User: The target is a fucolectin tachylectin-4 pentraxin-1 domain-containing protein from Clupeocephala, possibly just one domain of it.

Its sequence is: KNKMEGLSYLFLLLENLALKGTAVQSTTYYSWGAANAIDGIRYAPGTASFCSITLNQLNPWWRLDLLDYYYIYKVTITNRADCCPERITGVEIRIGNSLENNGNNNPRCAVVTSPLPAGSTVSFSCGGMEGRYVNMYLPDIQMYLTLCEVEVYGVHCQ

The starting design is a 65-residue minibinder: GPLPVTIEVSDNQLFIKYPENPNSDELQQIIDAVKEKADDVDDDDEMDKDLLDIAIDILQRMKAQ

Where does it sit?

Model: Mainly along a hydrophobic target strand, L7 to L14. The binder's second strand pairs with it through backbone hydrogen bonds, while its second helix covers target L10, L12 and L14 and reaches target Y73 and K74. Nothing here is measured: structures and outcomes alike are computed predictions.

User: As a first step, is I58L favourable for binding?

Model: Yes, it is predicted to be favourable. In the second helix, I58 touches target L10 and L12. Leucine keeps target L12 and trades L10 for Y71 and V155, while binder R61 also meets target Y71. Its different branching probably suits this hydrophobic patch. I58L enters the running best, on which each new step builds.

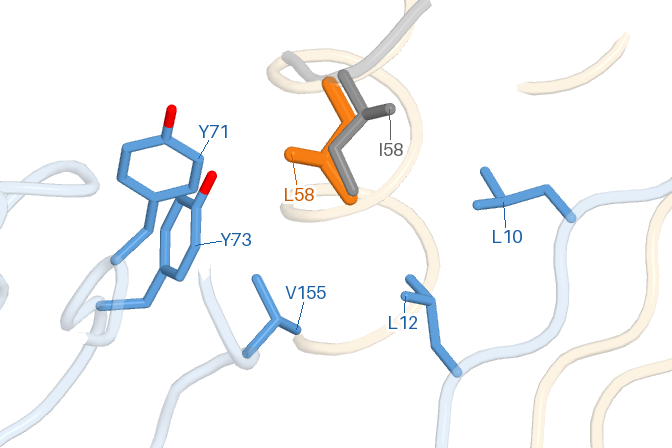
I58L, with the old side chain gray, the new one orange, and target L10, L12, Y71, Y73 and V155 blue. Here and below, any dashes link polar atoms that lie close in one sampled model; a bond that most other predictions lack is treated as absent in the text.

User: What happens with Q13Y+L14M+K17D+R61Y?

Model: Predicted binding gets much weaker, so the edits are dropped. Beforehand, the three strand residues touch target L7, Y9 and F11 to L13, and R61 hydrogen-bonds to the backbone of target G128. The variant has no reliable placement, and no single edit can be blamed.

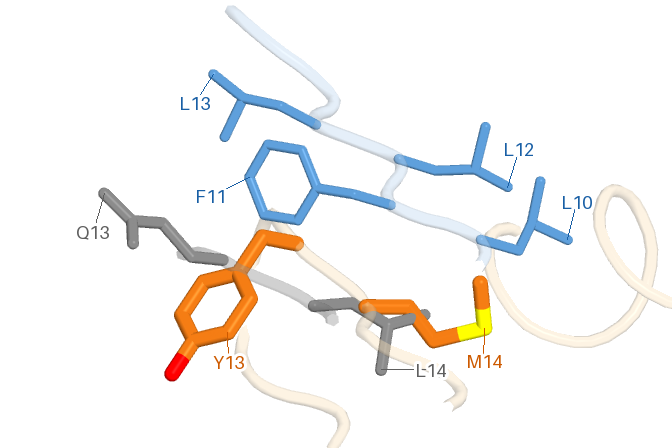
L14M and Q13Y beside target L10, F11, L12 and L13.

User: Is N12M+Q13F+K17F+R61Y expected to increase affinity?

Model: No; a large decrease is expected, and the running best stands. Loop residue N12 normally pairs with the backbone of target L14. All these edits replace polar side chains with more hydrophobic ones, yet no dependable complex emerges. Extra hydrophobicity is apparently not enough, even against a greasy strand.

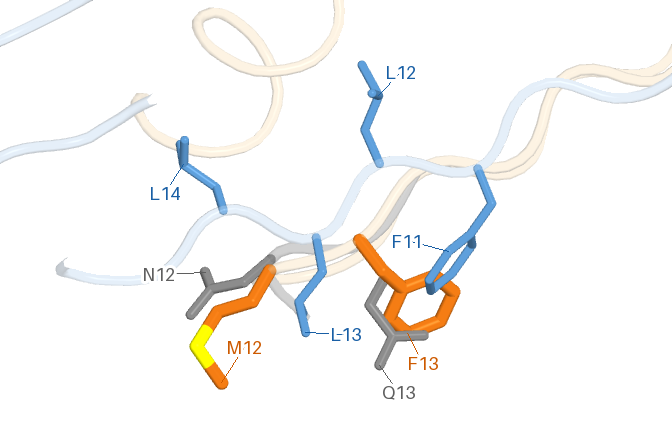
N12M and Q13F overlaid on the earlier pose, near target F11 to L14.

User: Is the binder improved by D11G+K17G?

Model: It appears so in the predictions, and both edits carry forward. Loop position 11 has no stable target contact either way. K17 lies against target L7 and Y9, whereas glycine only grazes S8 and Y9. Meanwhile, binder N12 gains a hydrogen bond to the backbone of target L14, which binder I54 now touches too. Glycine may let the strand settle better, though neither edit is isolated.

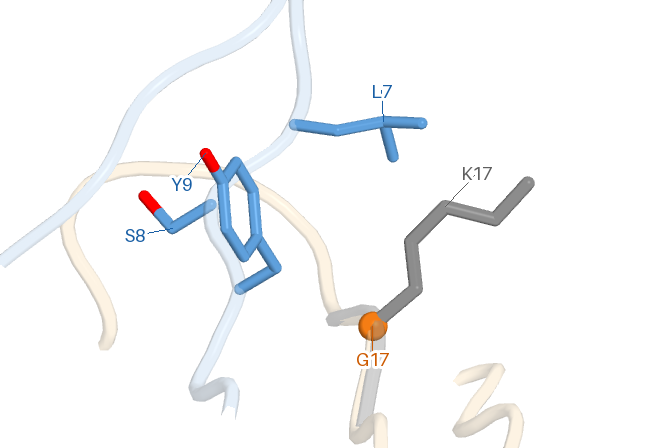
K17G beside target L7, S8 and Y9.

User: Would M47L+L58I be a favourable step?

Model: No, it is predicted to be unfavourable, so M47 and L58 stay. In the second helix, M47 rests on target L14, which the shorter leucine hardly reaches. Isoleucine at 58 regains target L10 but gives up Y71. Either loss could contribute.

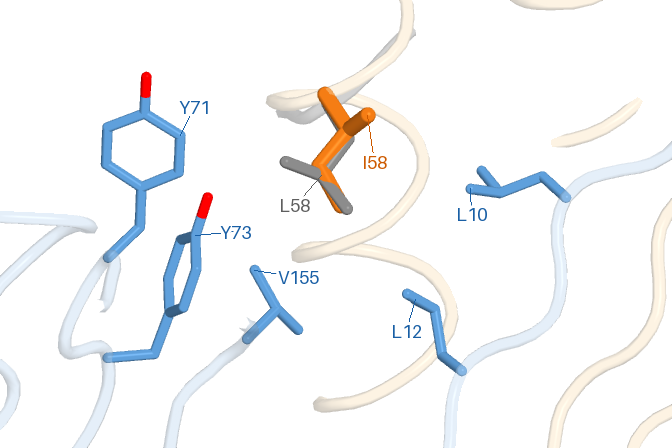
L58I among target L10, L12, Y71, Y73 and V155.

User: What happens to binding if we go with E20R+D57S?

Model: It gets far weaker in the prediction, and neither edit is kept. Loop residue 20 retains its backbone bond to target G6 but loses target L7. On the helix, D57 lies against target Y73 and hydrogen-bonds to it, while serine scarcely touches it, probably being too short. Binder L58 also loses target V155.

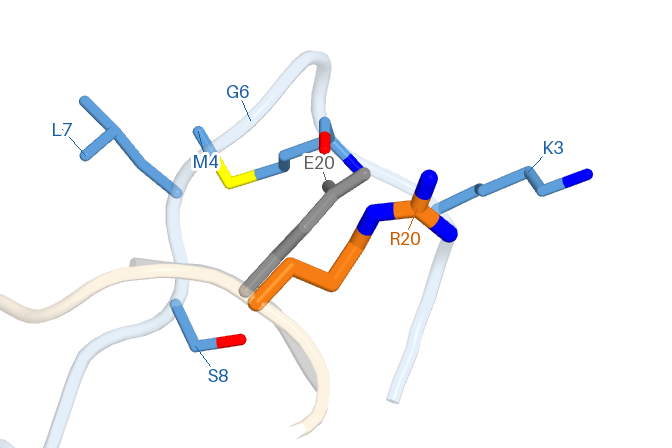
E20R near target K3, M4, G6, L7 and S8.

User: Should I54F+L58S raise affinity?

Model: No; a steep drop is expected, and the pair is discarded. Together, I54 and L58 cover target L12, L14, Y71, Y73 and V155. The variant cannot be placed with confidence. Phenylalanine may crowd this patch, and small, polar serine may leave it uncovered.

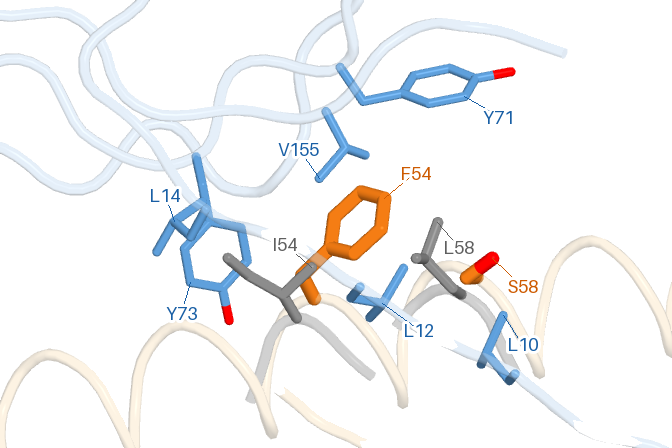
I54F and L58S facing target L10, L12, L14, Y71, Y73 and V155.

User: Does Q13H+F15K+E20V+D57A improve the binder?

Model: It appears not; modelled binding worsens greatly, so the running best holds. The original residues span the interface, meeting target F11 and L13, Y9, G6 and L7, and Y73, respectively. Without a trustworthy pose afterwards, the effects cannot be separated.

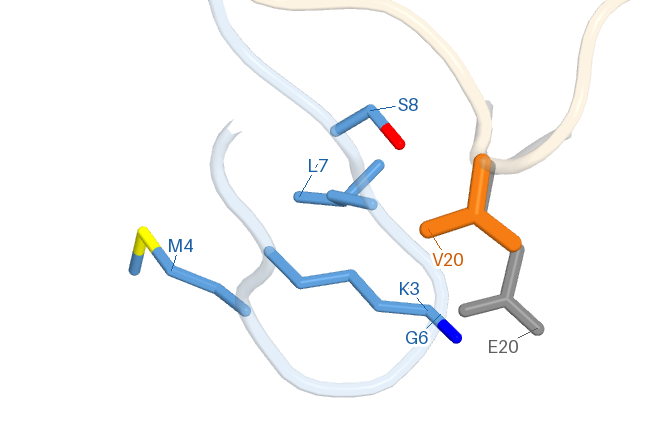
E20V overlaid on the earlier pose, near target G6, L7 and S8.

User: Is F15Y+Y18F+L51Y+R61T favourable?

Model: No, it is predicted to be highly unfavourable and is set aside. Beforehand, strand residues F15 and Y18 both touch target Y9, L51 covers target L12 and L14, and R61 reaches target Y71 and G128. No convincing arrangement remains. Tyrosine might be too bulky at 51, but that is only one candidate cause.

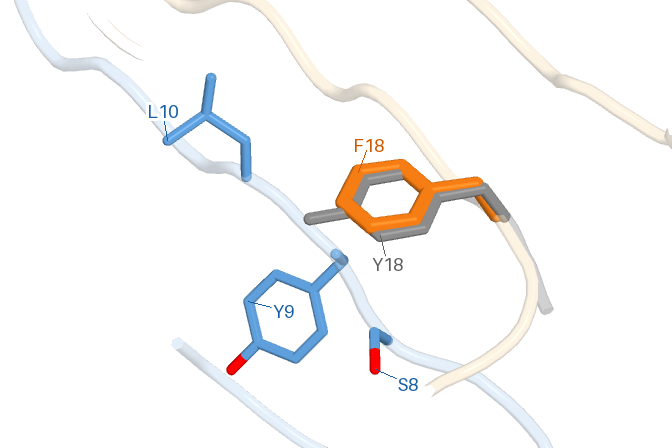
Y18F overlaid on the earlier pose, beside target S8, Y9 and L10.

User: What does T6D+I16V+E20A+N21Q do to binding?

Model: Predicted binding improves, and all four edits join the running best. Position 6, in the first strand, has no lasting target contact. V16 keeps the backbone bond to target L10 but loses isoleucine's packing there. A20 preserves the contacts with target G6 and L7, suggesting that glutamate's charge is unnecessary. N21 brushes target K3 and S8, and Q21 only S8. These contacts do not explain the gain.

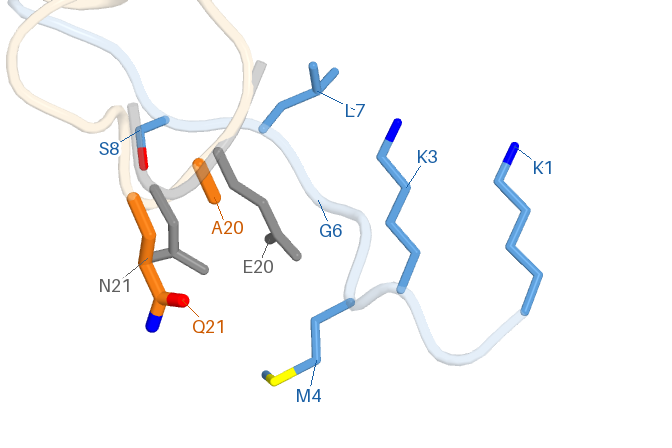
E20A and N21Q near target K3, G6, L7 and S8.

User: Is Q13G expected to increase affinity?

Model: No; a large decrease is expected, so Q13 stays. Glutamine lies across target F11 and L13, whereas glycine merely skims target L14 and E15. At the strand's other end, binder A20 loses target G6 and L7. The side chain at 13 therefore seems to help seat the whole strand.

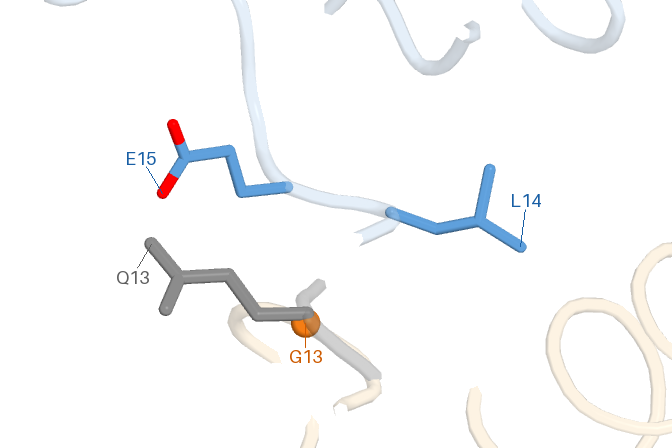
Q13G near target L14 and E15, with the old binder overlaid on the new pose.

User: Is the binder improved by I54G?

Model: It appears not; predicted binding worsens sharply, and I54 is retained. Isoleucine bridges target L12, L14 and Y73, and with glycine no reliable complex forms. Glycine probably leaves a hydrophobic cavity and may also loosen the helix.

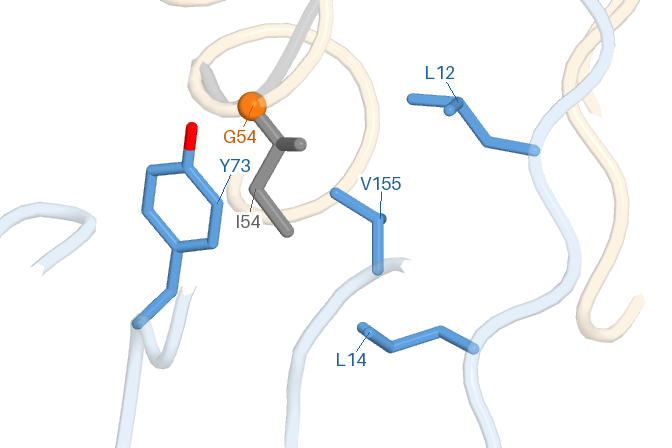
I54G overlaid on the earlier pose, facing target L12, L14, Y73 and V155.

User: Could you say whether F15R is favourable?

Model: It is predicted to be strongly unfavourable, so F15 remains. The phenyl ring rests against target Y9, while the arginine variant has no well-defined pose. A flexible, charged side chain is likely a poor substitute for that aromatic contact.

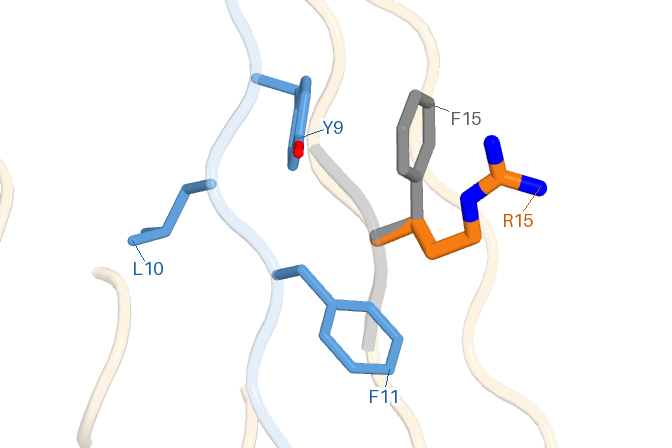
F15R overlaid on the earlier pose, beside target Y9, L10 and F11.

User: What happens with V16L+E46D+D50E+L59K?

Model: Computed binding gets much weaker, and nothing carries forward. In the running best, V16 pairs with target L10. On the helix, D50 forms a salt bridge with target K74, L59 grazes target L10, and E46 has no consistent contact. The variant's placement is uncertain, so harm from lysine's charge near target L10 is only a guess.

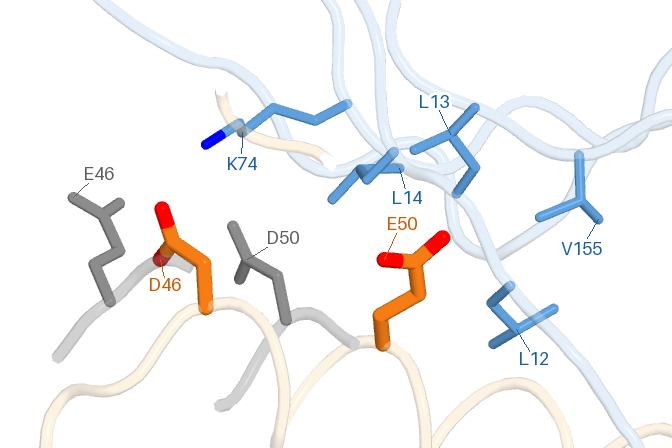
D50E and E46D overlaid on the earlier pose, with target L12, L14 and K74.

User: Would F15R+L59F be expected to raise affinity?

Model: No; a large fall is expected, leaving the running best unchanged. The binder shifts: R15 meets target F11 instead of Y9, and F59 lies on target L12. Binder P4 picks up target Y9, binder N12 pairs with target N16 instead of L14, and Q13 loses target F11. The new contacts apparently fail to compensate.

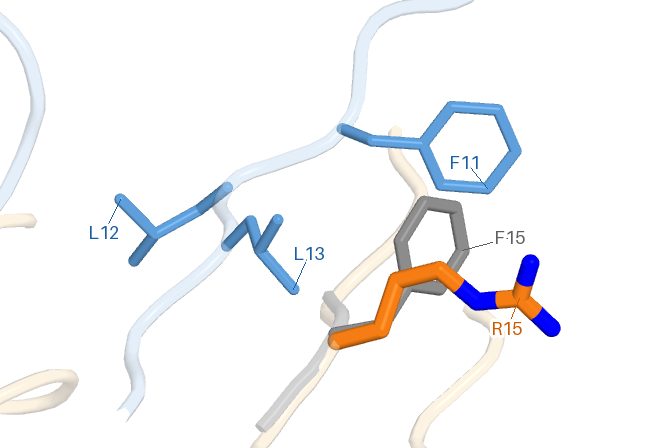
F15R near target F11, L12 and L13, with the old binder overlaid on the new pose.

User: Does Q13G+F15R make a better binder?

Model: It appears not; predicted binding is far worse, as with each edit alone, and both are dropped. R15 takes over target F11 and L13 from position 13, where glycine makes only glancing contact. Binder L14 now pairs with target L14 instead of L12, so the strands have slipped in register.

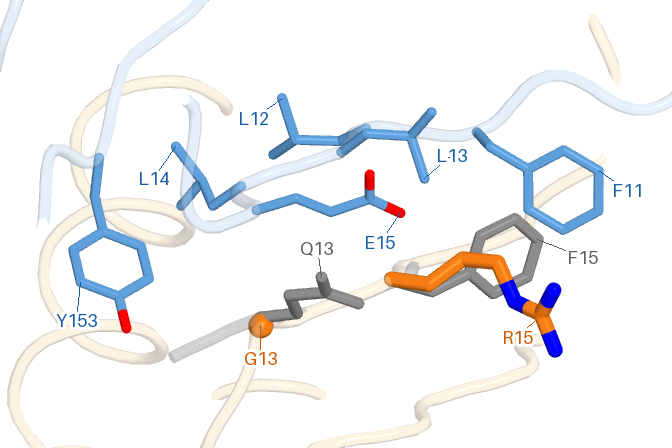
F15R and Q13G near target F11 to E15 and Y153, with the old binder overlaid on the new pose.

User: Is Q21N+L59F a favourable step?

Model: No, the prediction is very unfavourable, and it is not kept. Position 21 loses its faint touch on target S8. Where L59 grazes target L10, F59 presses on target L12, and binder L14 again slips to target L14. Both variants containing L59F shift, which hints that the ring is too bulky, though it never appears alone.

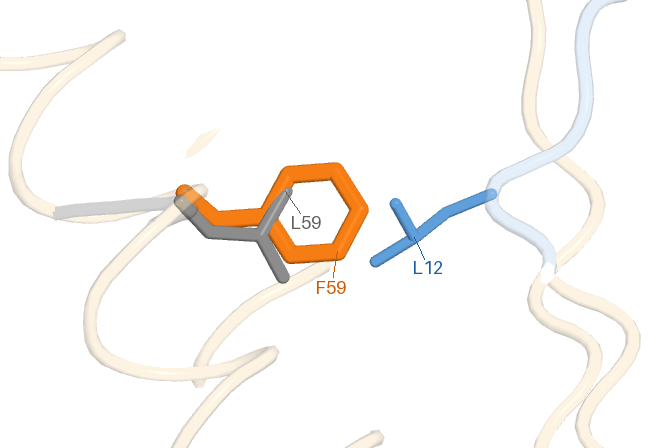
L59F beside target L12, with the old binder overlaid on the new pose.

User: What happens to binding with E36A?

Model: Nothing really; predicted binding is roughly unchanged, and the running best keeps E36. This position is in the first helix, where neither side chain makes steady contact with the target.

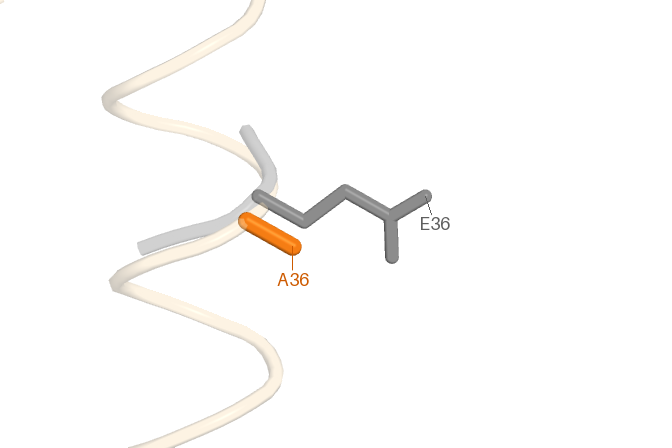
E36A, with no target residue close enough to be drawn.

User: Which design is best overall?

Model: The one carrying T6D+D11G+I16V+K17G+E20A+N21Q+I58L, which is predicted to be far better than the start and has a confidently modelled interface.

Its sequence is: GPLPVDIEVSGNQLFVGYPAQPNSDELQQIIDAVKEKADDVDDDDEMDKDLLDIAIDLLQRMKAQ

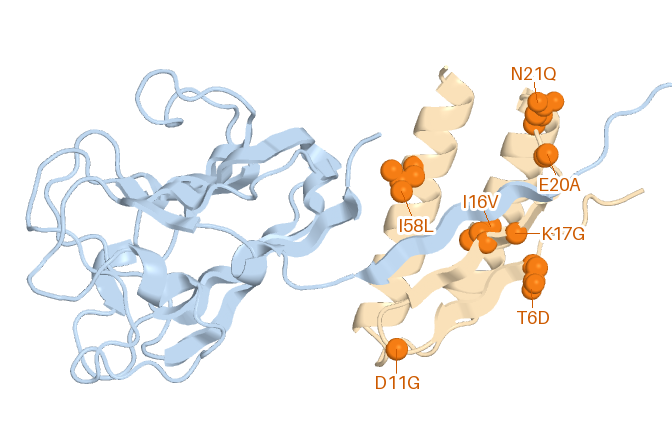
The final complex, with the target pale blue, the binder pale orange and side chains that differ from the start as orange spheres.

User: What does this target want from a binder?

Model: The predictions favour a strand held in register, with the backbone of binder positions 12, 14, 16, 18 and 20 bonded to target L14, L12, L10, S8 and G6. They favour glutamine at 13 across target F11 and L13, and phenylalanine at 15 against target Y9. Small residues suffice at 17 and 20.

On the helix, they favour aliphatic side chains, particularly isoleucine at 54 and leucine at 58, over target L12, L14, Y71, Y73 and V155, with M47 and L51 alongside. Binder D50, D57 and R61 add polar links to target K74, Y73 and G128, though none is tested alone.

They most clearly disfavour glycine at 13 or 54 and arginine at 15. On the weaker evidence of combined edits, they also argue against aromatic rings at 51, 54, 59 or 61 and against shortening D57.